A lone arginine stands among the glutamates of a binding site on a Cyanovirin-N domain-containing protein from leotiomyceta. The site is formed mostly by strands and includes a small nonpolar patch and a short loop. A 79-residue minibinder is edited against it, each mutant being compared with the incumbent, the best design so far. Nothing here is measured experimentally: structures and binding outcomes alike are computed predictions.

Target sequence: MSFHLTAESLRLEENHILSAQLRNADGELVDSSIDLNTIIGNVDGRLEWGGQNFSESAEEVQFGIESENDVPVLRALLKKAGEECAAADVNLSERIVNENGAFVFV

Starting binder: DEELIKEFERLVKEYTEEIKKMKDLKALRDYVLDAEKTLFEVIGKVKDKKMRKKMKKIYDIFQELYEELFAEVKALEAQ

Computed backbone of the complex, before any changes:
Amino acid sequence: MSFHLTAESLRLEENHILSAQLRNADGELVDSSIDLNTIIGNVDGRLEWGGQNFSESAEEVQFGIESENDVPVLRALLKKAGEECAAADVNLSERIVNENGAFVFV
Amino acid sequence: DEELIKEFERLVKEYTEEIKKMKDLKALRDYVLDAEKTLFEVIGKVKDKKMRKKMKKIYDIFQELYEELFAEVKALEAQ
Repeated sequence: MSFHLTAESLRLEENHILSAQLRNADGELVDSSIDLNTIIGNVDGRLEWGGQNFSESAEEVQFGIESENDVPVLRALLKKAGEECAAADVNLSERIVNENGAFVFV
Repeated sequence: DEELIKEFERLVKEYTEEIKKMKDLKALRDYVLDAEKTLFEVIGKVKDKKMRKKMKKIYDIFQELYEELFAEVKALEAQ
């Protein structure tokens, strides 16, 4: 299940900190965050799980729930070699879950 | 860059025209989502950083519209 379905006030802070109130196993909302710079990197203009510091080479970063698939998507203009950027995106629910009120990288 | 900028301007005009015609709120939300994603990709291909910043300002208008539509549809679907 996508973590956004059990979250309130879901937002991206400082271009790299995913924050929300997440429902725990008791149904209570718990303040939680995860620093995406510890789990996502930029590999030649693509967002890559298991890398680091993607936001340090991103010109623009956006986050939102995309209605098309009802999924939480990170989008960025990532710097490539040369003068070009690349538009990149990743569904954060691919590897992030709500585990008892905490964001967990899986 | 000149061809990418012309393409961006053409897309913005086309999207703006269609948005004025649409009455179905959910269809409009999804259309605007597709528009902002396309504009974001075109911006990424432009080499001139100053031009990317100008184009981003226009993109932001579409992104903000999407978020408003998303919230409005969500509110209507809640009991």

In the starting design, binder helix 2 sets F40 against target R75, A76, L77 and A87, pairs K37 with target E66 and E68, and reaches target S67 in the loop through R29 and D30. Helix 3 offers basic side chains to target E59 and E60, and aromatic ones to target Q62 and I65. All edits are to the binder.

## Mutant 1: K37R, F40Y, Q63H

With K37R, F40Y and Q63H, predicted affinity decreases. Binder R37 keeps the salt bridges to target E66 and E68, and H63, like the glutamine, only grazes target Q62. Binder Y40 retains its packing and adds hydrogen bonds to the target backbone at E60, A76 and L77. The contacts do not explain the loss, though burying a hydroxyl may cost more than those bonds repay.

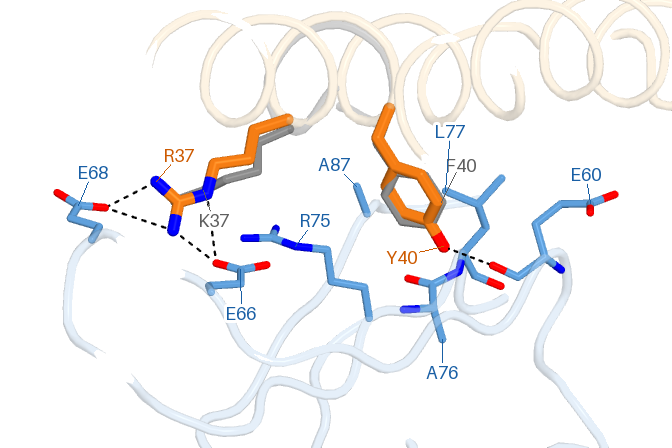
F40Y and K37R, with old side chains in gray, new ones in orange, and target residues, including E66, R75 and L77, in blue. Throughout, dashed lines are the polar contacts of just the one model drawn; some don't hold up in repeat predictions, and the text doesn't count them.

## Mutant 2: K49R, Q63H, F70Y

The helix 3 edits K49R, Q63H and F70Y are computed to be favorable, and this mutant becomes the incumbent. Binder R49 forms a salt bridge with target E59, where lysine only packed. Binder H63 now rests against target Q62, and Y70 preserves the contact with target I65. Better charge pairing is a plausible cause, but no edit is isolated.

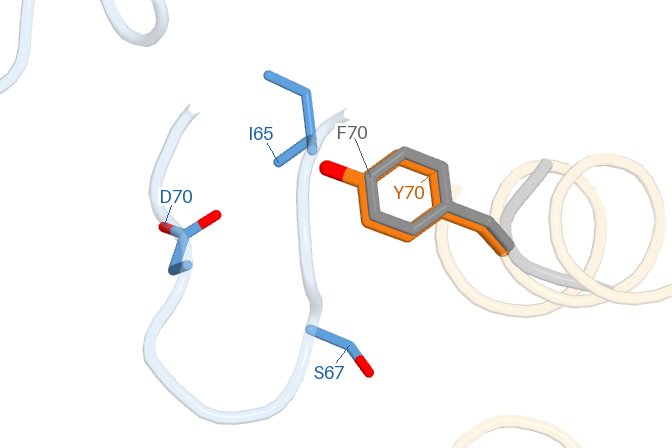
F70Y beside target I65, S67 and D70.

## Mutant 3: K37Q, G44I, K56H

Combining K37Q, G44I and K56H ranks far worse, and no reliable pose emerges. The lysines formed salt bridges with target E66, E68 and E60, while binder G44 in helix 2 lay just within reach of target L77 and C85 to A87. Lost charge and added bulk could each be responsible.

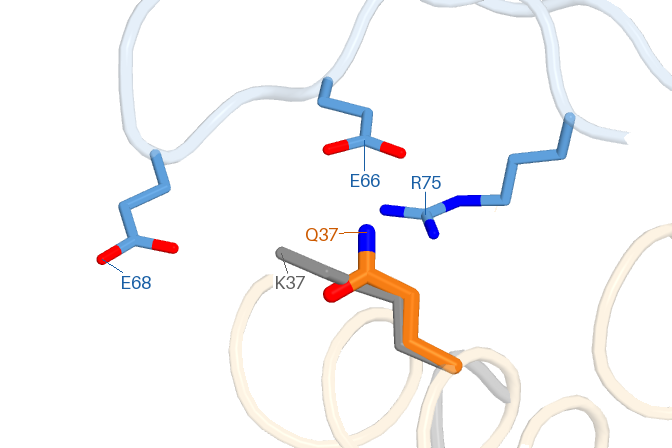
K37Q laid onto the earlier design's pose, near target E66, E68 and R75.

## Mutant 4: G44V, Y59Q

Predicted affinity decreases sharply with G44V and Y59Q. Binder V44 packs against target L77 and A87, but binder F40 loses target L77 and binder R52 loses target C85. Binder Q59 hydrogen-bonds to target Q62 in place of the tyrosine's packing. The valine may gain its contacts at its neighbors' expense.

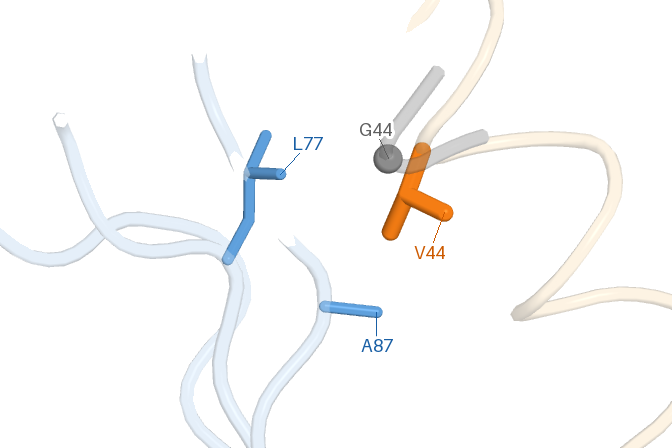
G44V with target L77 and A87.

## Mutant 5: K53R, H63M

The mutant carrying K53R and H63M is predicted to bind far worse. Although still positive, binder R53 fails to keep the salt bridge to target E60, and binder M63 gives up the packing on target Q62. Farther off, binder R29 and D30 lose their hydrogen bonds to target S67, suggesting that the disturbance spreads across the interface.

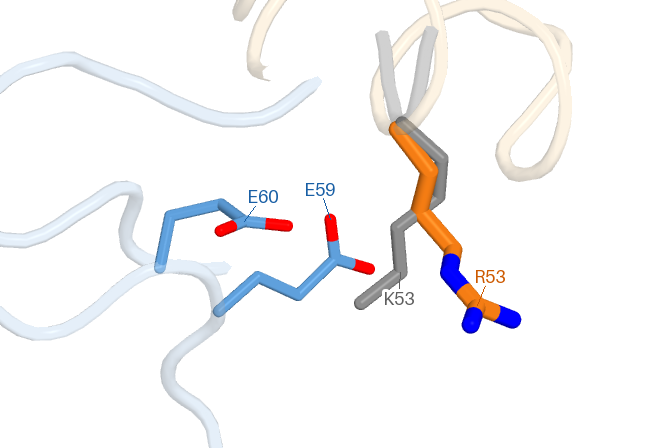
K53R near target E59 and E60.

## Mutant 6: L33N, Y59Q

Predicted affinity increases with L33N and Y59Q, and both are carried into the new incumbent. Binder N33 packs against target E66 as leucine did, and adds hydrogen bonds to the backbone and side chain of target S67. Binder Q59 exchanges packing on target Q62 for a hydrogen bond. Binder E36 also bonds to target Q62, and binder E41 pairs with target R75. Amides seem to suit this polar surface. Since Y59Q is shared with mutant 4, G44V becomes the likelier cause of that loss.

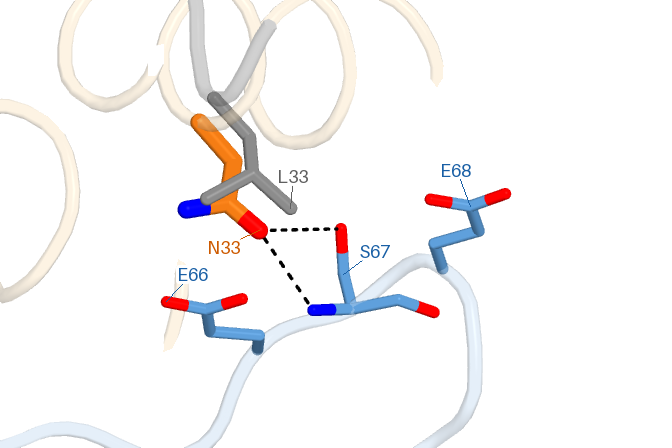
L33N alongside target E66, S67 and E68.

## Mutant 7: G44V, R49K

Together, G44V and R49K are computed to be strongly unfavorable. Binder K49 retains the salt bridge to target E59, so suspicion again falls on the valine. It touches target L77, while binder N33, E36 and K37 each lose a contact, as though helix 2 could no longer sit as closely.

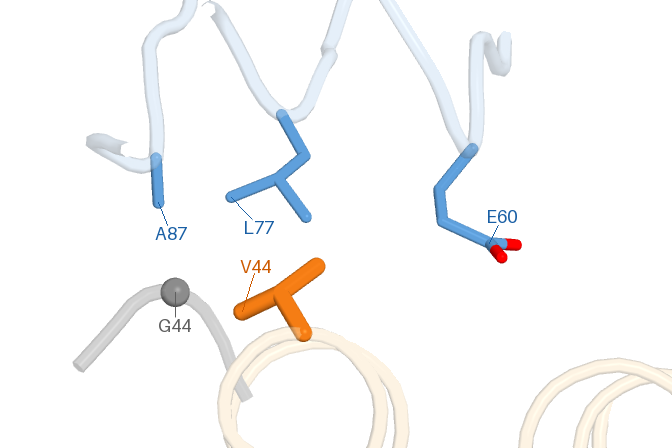
G44V among target E60, L77 and A87.

## Mutant 8: D30E, K53H

With D30E and K53H the design ranks far worse. The longer binder E30 loses the hydrogen bond to target S67, and H53 offers target E60 a hydrogen bond instead of a salt bridge. The binder shifts, and its N33 also loses its bonds to target S67. Side-chain length may matter here as well as charge.

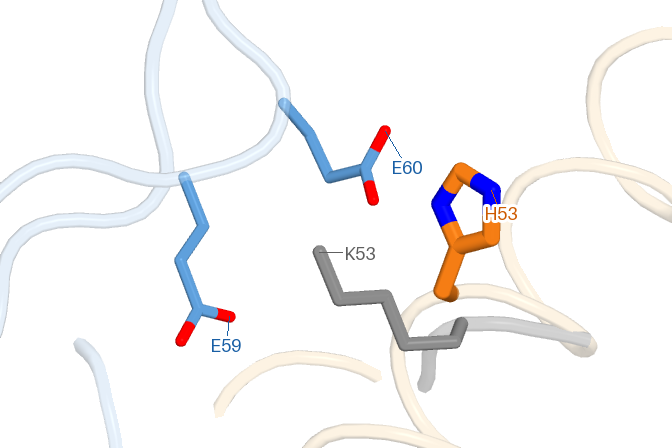
K53H with target E59 and E60.

## Mutant 9: D30A, E36G

D30A and E36G bring a large decrease in predicted affinity. They remove the hydrogen bonds to target S67 and Q62, respectively, and the binder again moves, breaking the bonds between its N33 and target S67. Glycine may also weaken helix 2, so the cause remains divided between the edits.

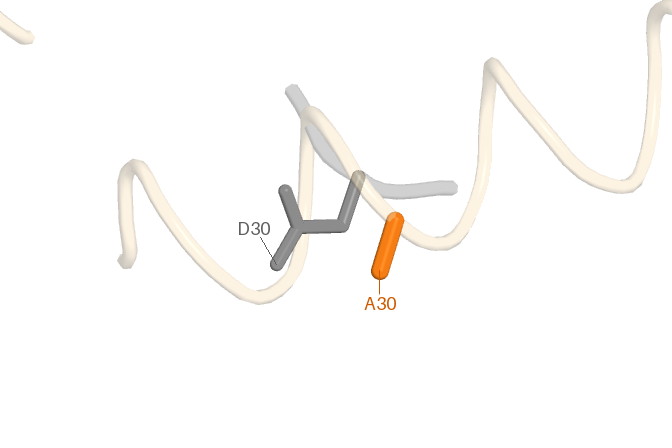
D30A, with the old binder laid onto the new pose and no target residue close enough to draw.

## Mutant 10: E41M, R49Y

Predicted affinity is essentially unchanged by E41M and R49Y, and the incumbent stays. Binder M41 loses the salt bridge to target R75 but also removes a negative charge near target D89, effects that may cancel. Binder Y49 packs against target E59 instead of pairing with its charge. Neither salt bridge appears indispensable.

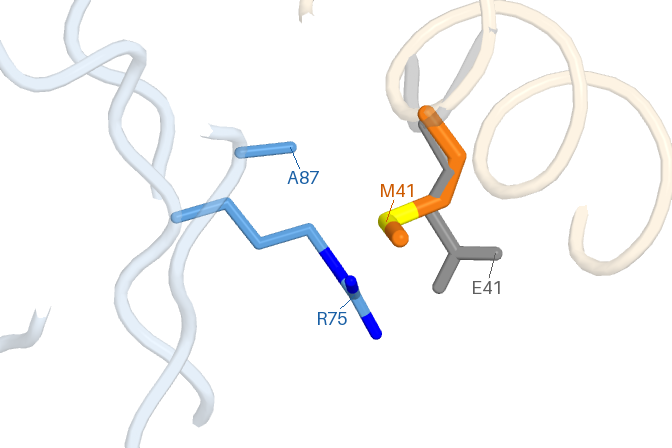
E41M near target R75 and A87.

## Mutant 11: E36L, Y66E

The pair E36L and Y66E is computed to be unfavorable. Leucine cannot keep the hydrogen bond to target Q62. Binder Y66 packed against target I65 and S67 and bonded to their backbone, whereas its replacement only brushes target I65. Binder K37 also loses its salt bridge to target E66, and new backbone bonds from binder R29 and H63 apparently do not compensate.

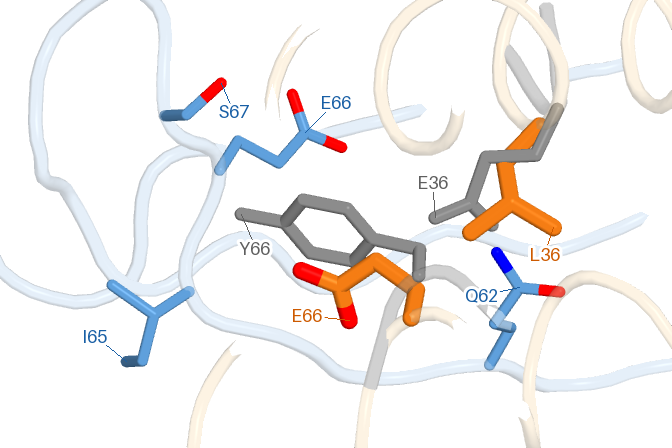
Y66E and E36L with target Q62, I65, E66 and S67.

## Mutant 12: R29H, R49Y

A design with R29H and R49Y is predicted to bind far worse. Binder H29 hydrogen-bonds to target S67, where arginine packed, but the pose changes and binder D30 and N33 each lose a bond to that serine. Binder Y49 again trades a salt bridge for packing on target E59. Its tolerance in mutant 10 points toward R29H as the cause.

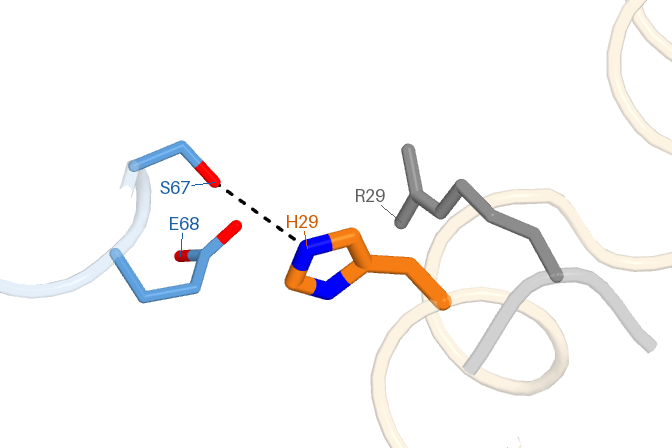
R29H near target S67 and E68, with the old binder laid onto the new pose.

## Mutant 13: R29Y, K37Q, G44F

R29Y, K37Q and G44F together rank far worse, leaving no trustworthy pose from which to read contacts. As in mutant 3, the charge that paired with target E66 and E68 is removed while bulk is added opposite target L77. Replacing the arginine beside target S67 may contribute too.

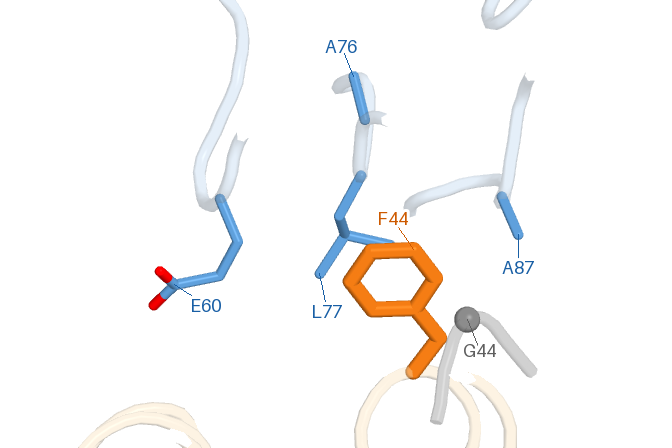
G44F with target E60, A76, L77 and A87.

## Mutant 14: G44F, H63I

Predicted affinity decreases greatly with G44F and H63I, and again the binder cannot be placed with confidence. Isoleucine cannot reproduce the histidine's hydrogen bond to target Q62. Binder K37 is intact this time, which strengthens the inference that a ring does not fit where the glycine lay.

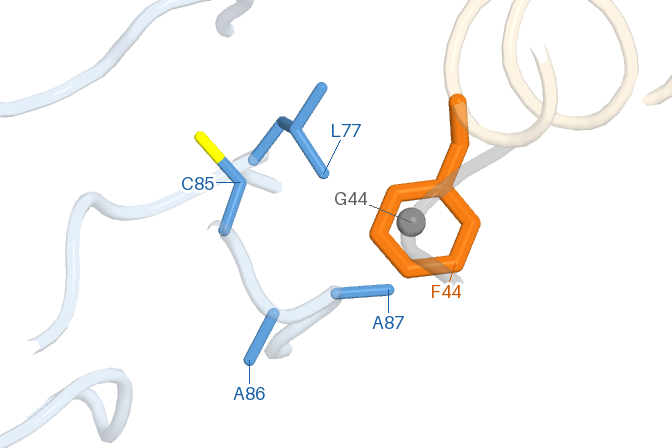
G44F beside target L77, C85, A86 and A87.

## Mutant 15: E36S, Y66D

With E36S and Y66D the design ranks about level with the incumbent, which is retained. Binder S36 scarcely reaches target Q62, and binder D66 loses the tyrosine's contacts with target I65 and S67. Binder R29 gains hydrogen bonds to both of those residues, perhaps compensating. The contacts do not clearly explain why this pair fares better than that of mutant 11.

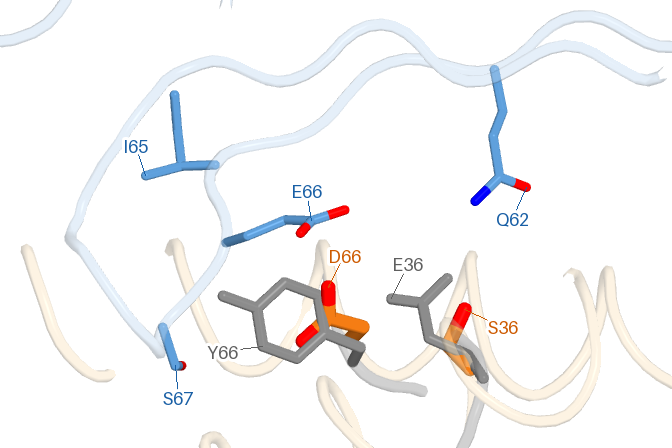
Y66D and E36S near target Q62, I65, E66 and S67.

## Mutant 16: E41W, G44Y, K53R

The combination of E41W, G44Y and K53R is computed to be highly unfavorable. Binder W41 and R53 make no lasting contact, forfeiting salt bridges to target R75 and E60. Binder Y44 lies against target A86 and A87, while binder N33 and K37 lose contacts. Both G44 substitution and K53R have accompanied earlier large losses, so either may contribute.

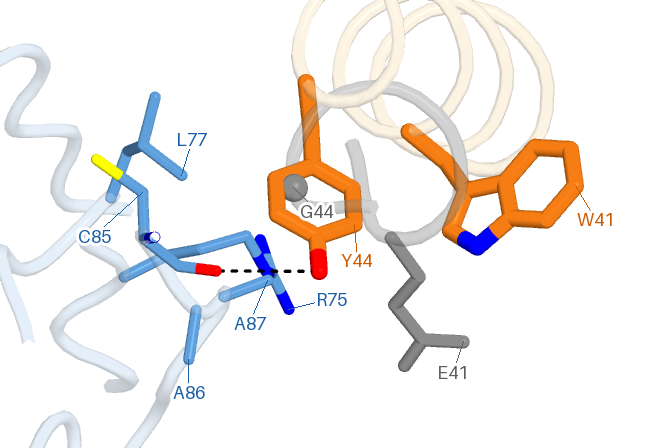
G44Y and E41W with target R75, L77, A86 and A87.

## Mutant 17: F40Y, K56R

F40Y with K56R is predicted to bind worse. Binder Y40 again adds bonds to the target backbone, and binder R56 gains a salt bridge to target E60 and backbone bonds to target E60 and V61. However, binder positions 56 and 36 no longer bond to target Q62, and binder K37 loses target E68. Local gains seem to be outweighed by these losses.

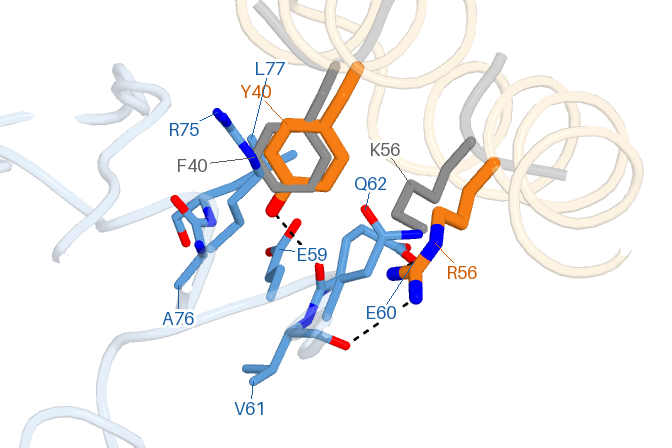
F40Y and K56R among target E60, V61, Q62, A76 and L77.

## Mutant 18: N33H, F40W

Introducing N33H and F40W decreases predicted affinity steeply. Binder H33 hydrogen-bonds to target E66 instead of S67, and the larger W40 reaches target E60 but leaves A87. The salt bridges from binder K37 to target E66 and from binder E41 to target R75 disappear. Either larger side chain could be unsettling helix 2.

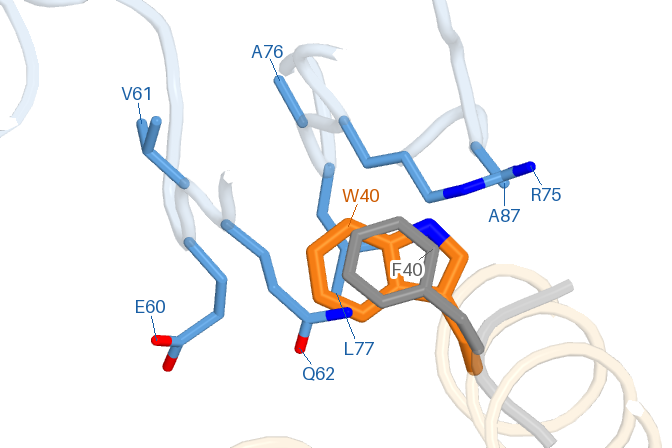
F40W with target E60, Q62, R75, L77 and A87.

## Mutant 19: G44M, K56H

The mutant with G44M and K56H ranks far worse. Binder M44 packs against target L77 and A87, and H56 hydrogen-bonds to target E60 instead of Q62. Binder N33, E36 and K37 each lose a contact, much as in mutant 7, suggesting that even a flexible side chain at position 44 crowds the interface.

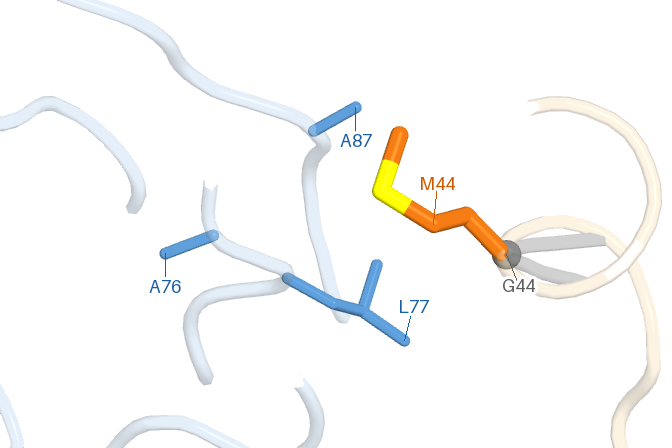
G44M near target A76, L77 and A87, with the old binder laid onto the new pose.

## What the predictions favor

The best design is mutant 6, which carries L33N, K49R, Y59Q, Q63H and F70Y. It ranks far better than the start, and its interface is predicted with confidence.

Final binder: DEELIKEFERLVKEYTEEIKKMKDLKALRDYVNDAEKTLFEVIGKVKDRKMRKKMKKIQDIFHELYEELYAEVKALEAQ

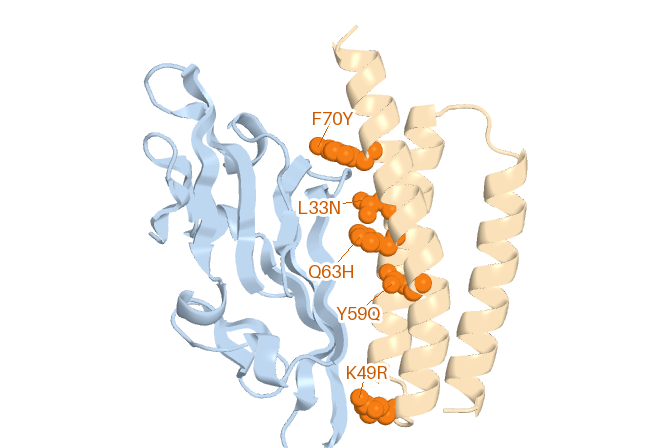
The whole final complex, with the target in pale blue, the binder in pale orange and side chains that differ from the start as orange spheres.

Opposite the target's nonpolar patch around L77 and A87, the predictions favor phenylalanine at binder position 40 and glycine at 44. Every mutant replacing the glycine ranks far worse, and those with tyrosine or tryptophan at 40 also lose ground, even when they add contacts. Because edits always come in combination, these and the other positional preferences are inferences.

At the target loop, the predictions favor short hydrogen-bonding side chains, binder D30 and N33, directed at target S67, with binder R29 alongside. Target Q62 is best served by polar partners such as binder Q59 and H63, while binder Y70 covers target I65. The target's glutamates call for positive charge: binder K37 for target E66 and E68, binder K53 and K56 near target E60, and binder R52, itself never edited, for target E59. Binder positions 36, 41, 49 and 66 tolerate some paired substitutions without predicted gain.

The predictions argue against bulk at binder positions 40 and 44, against replacing the lysines at 37, 53 and 56, even with arginine, and against edits that pull binder D30 and N33 away from target S67.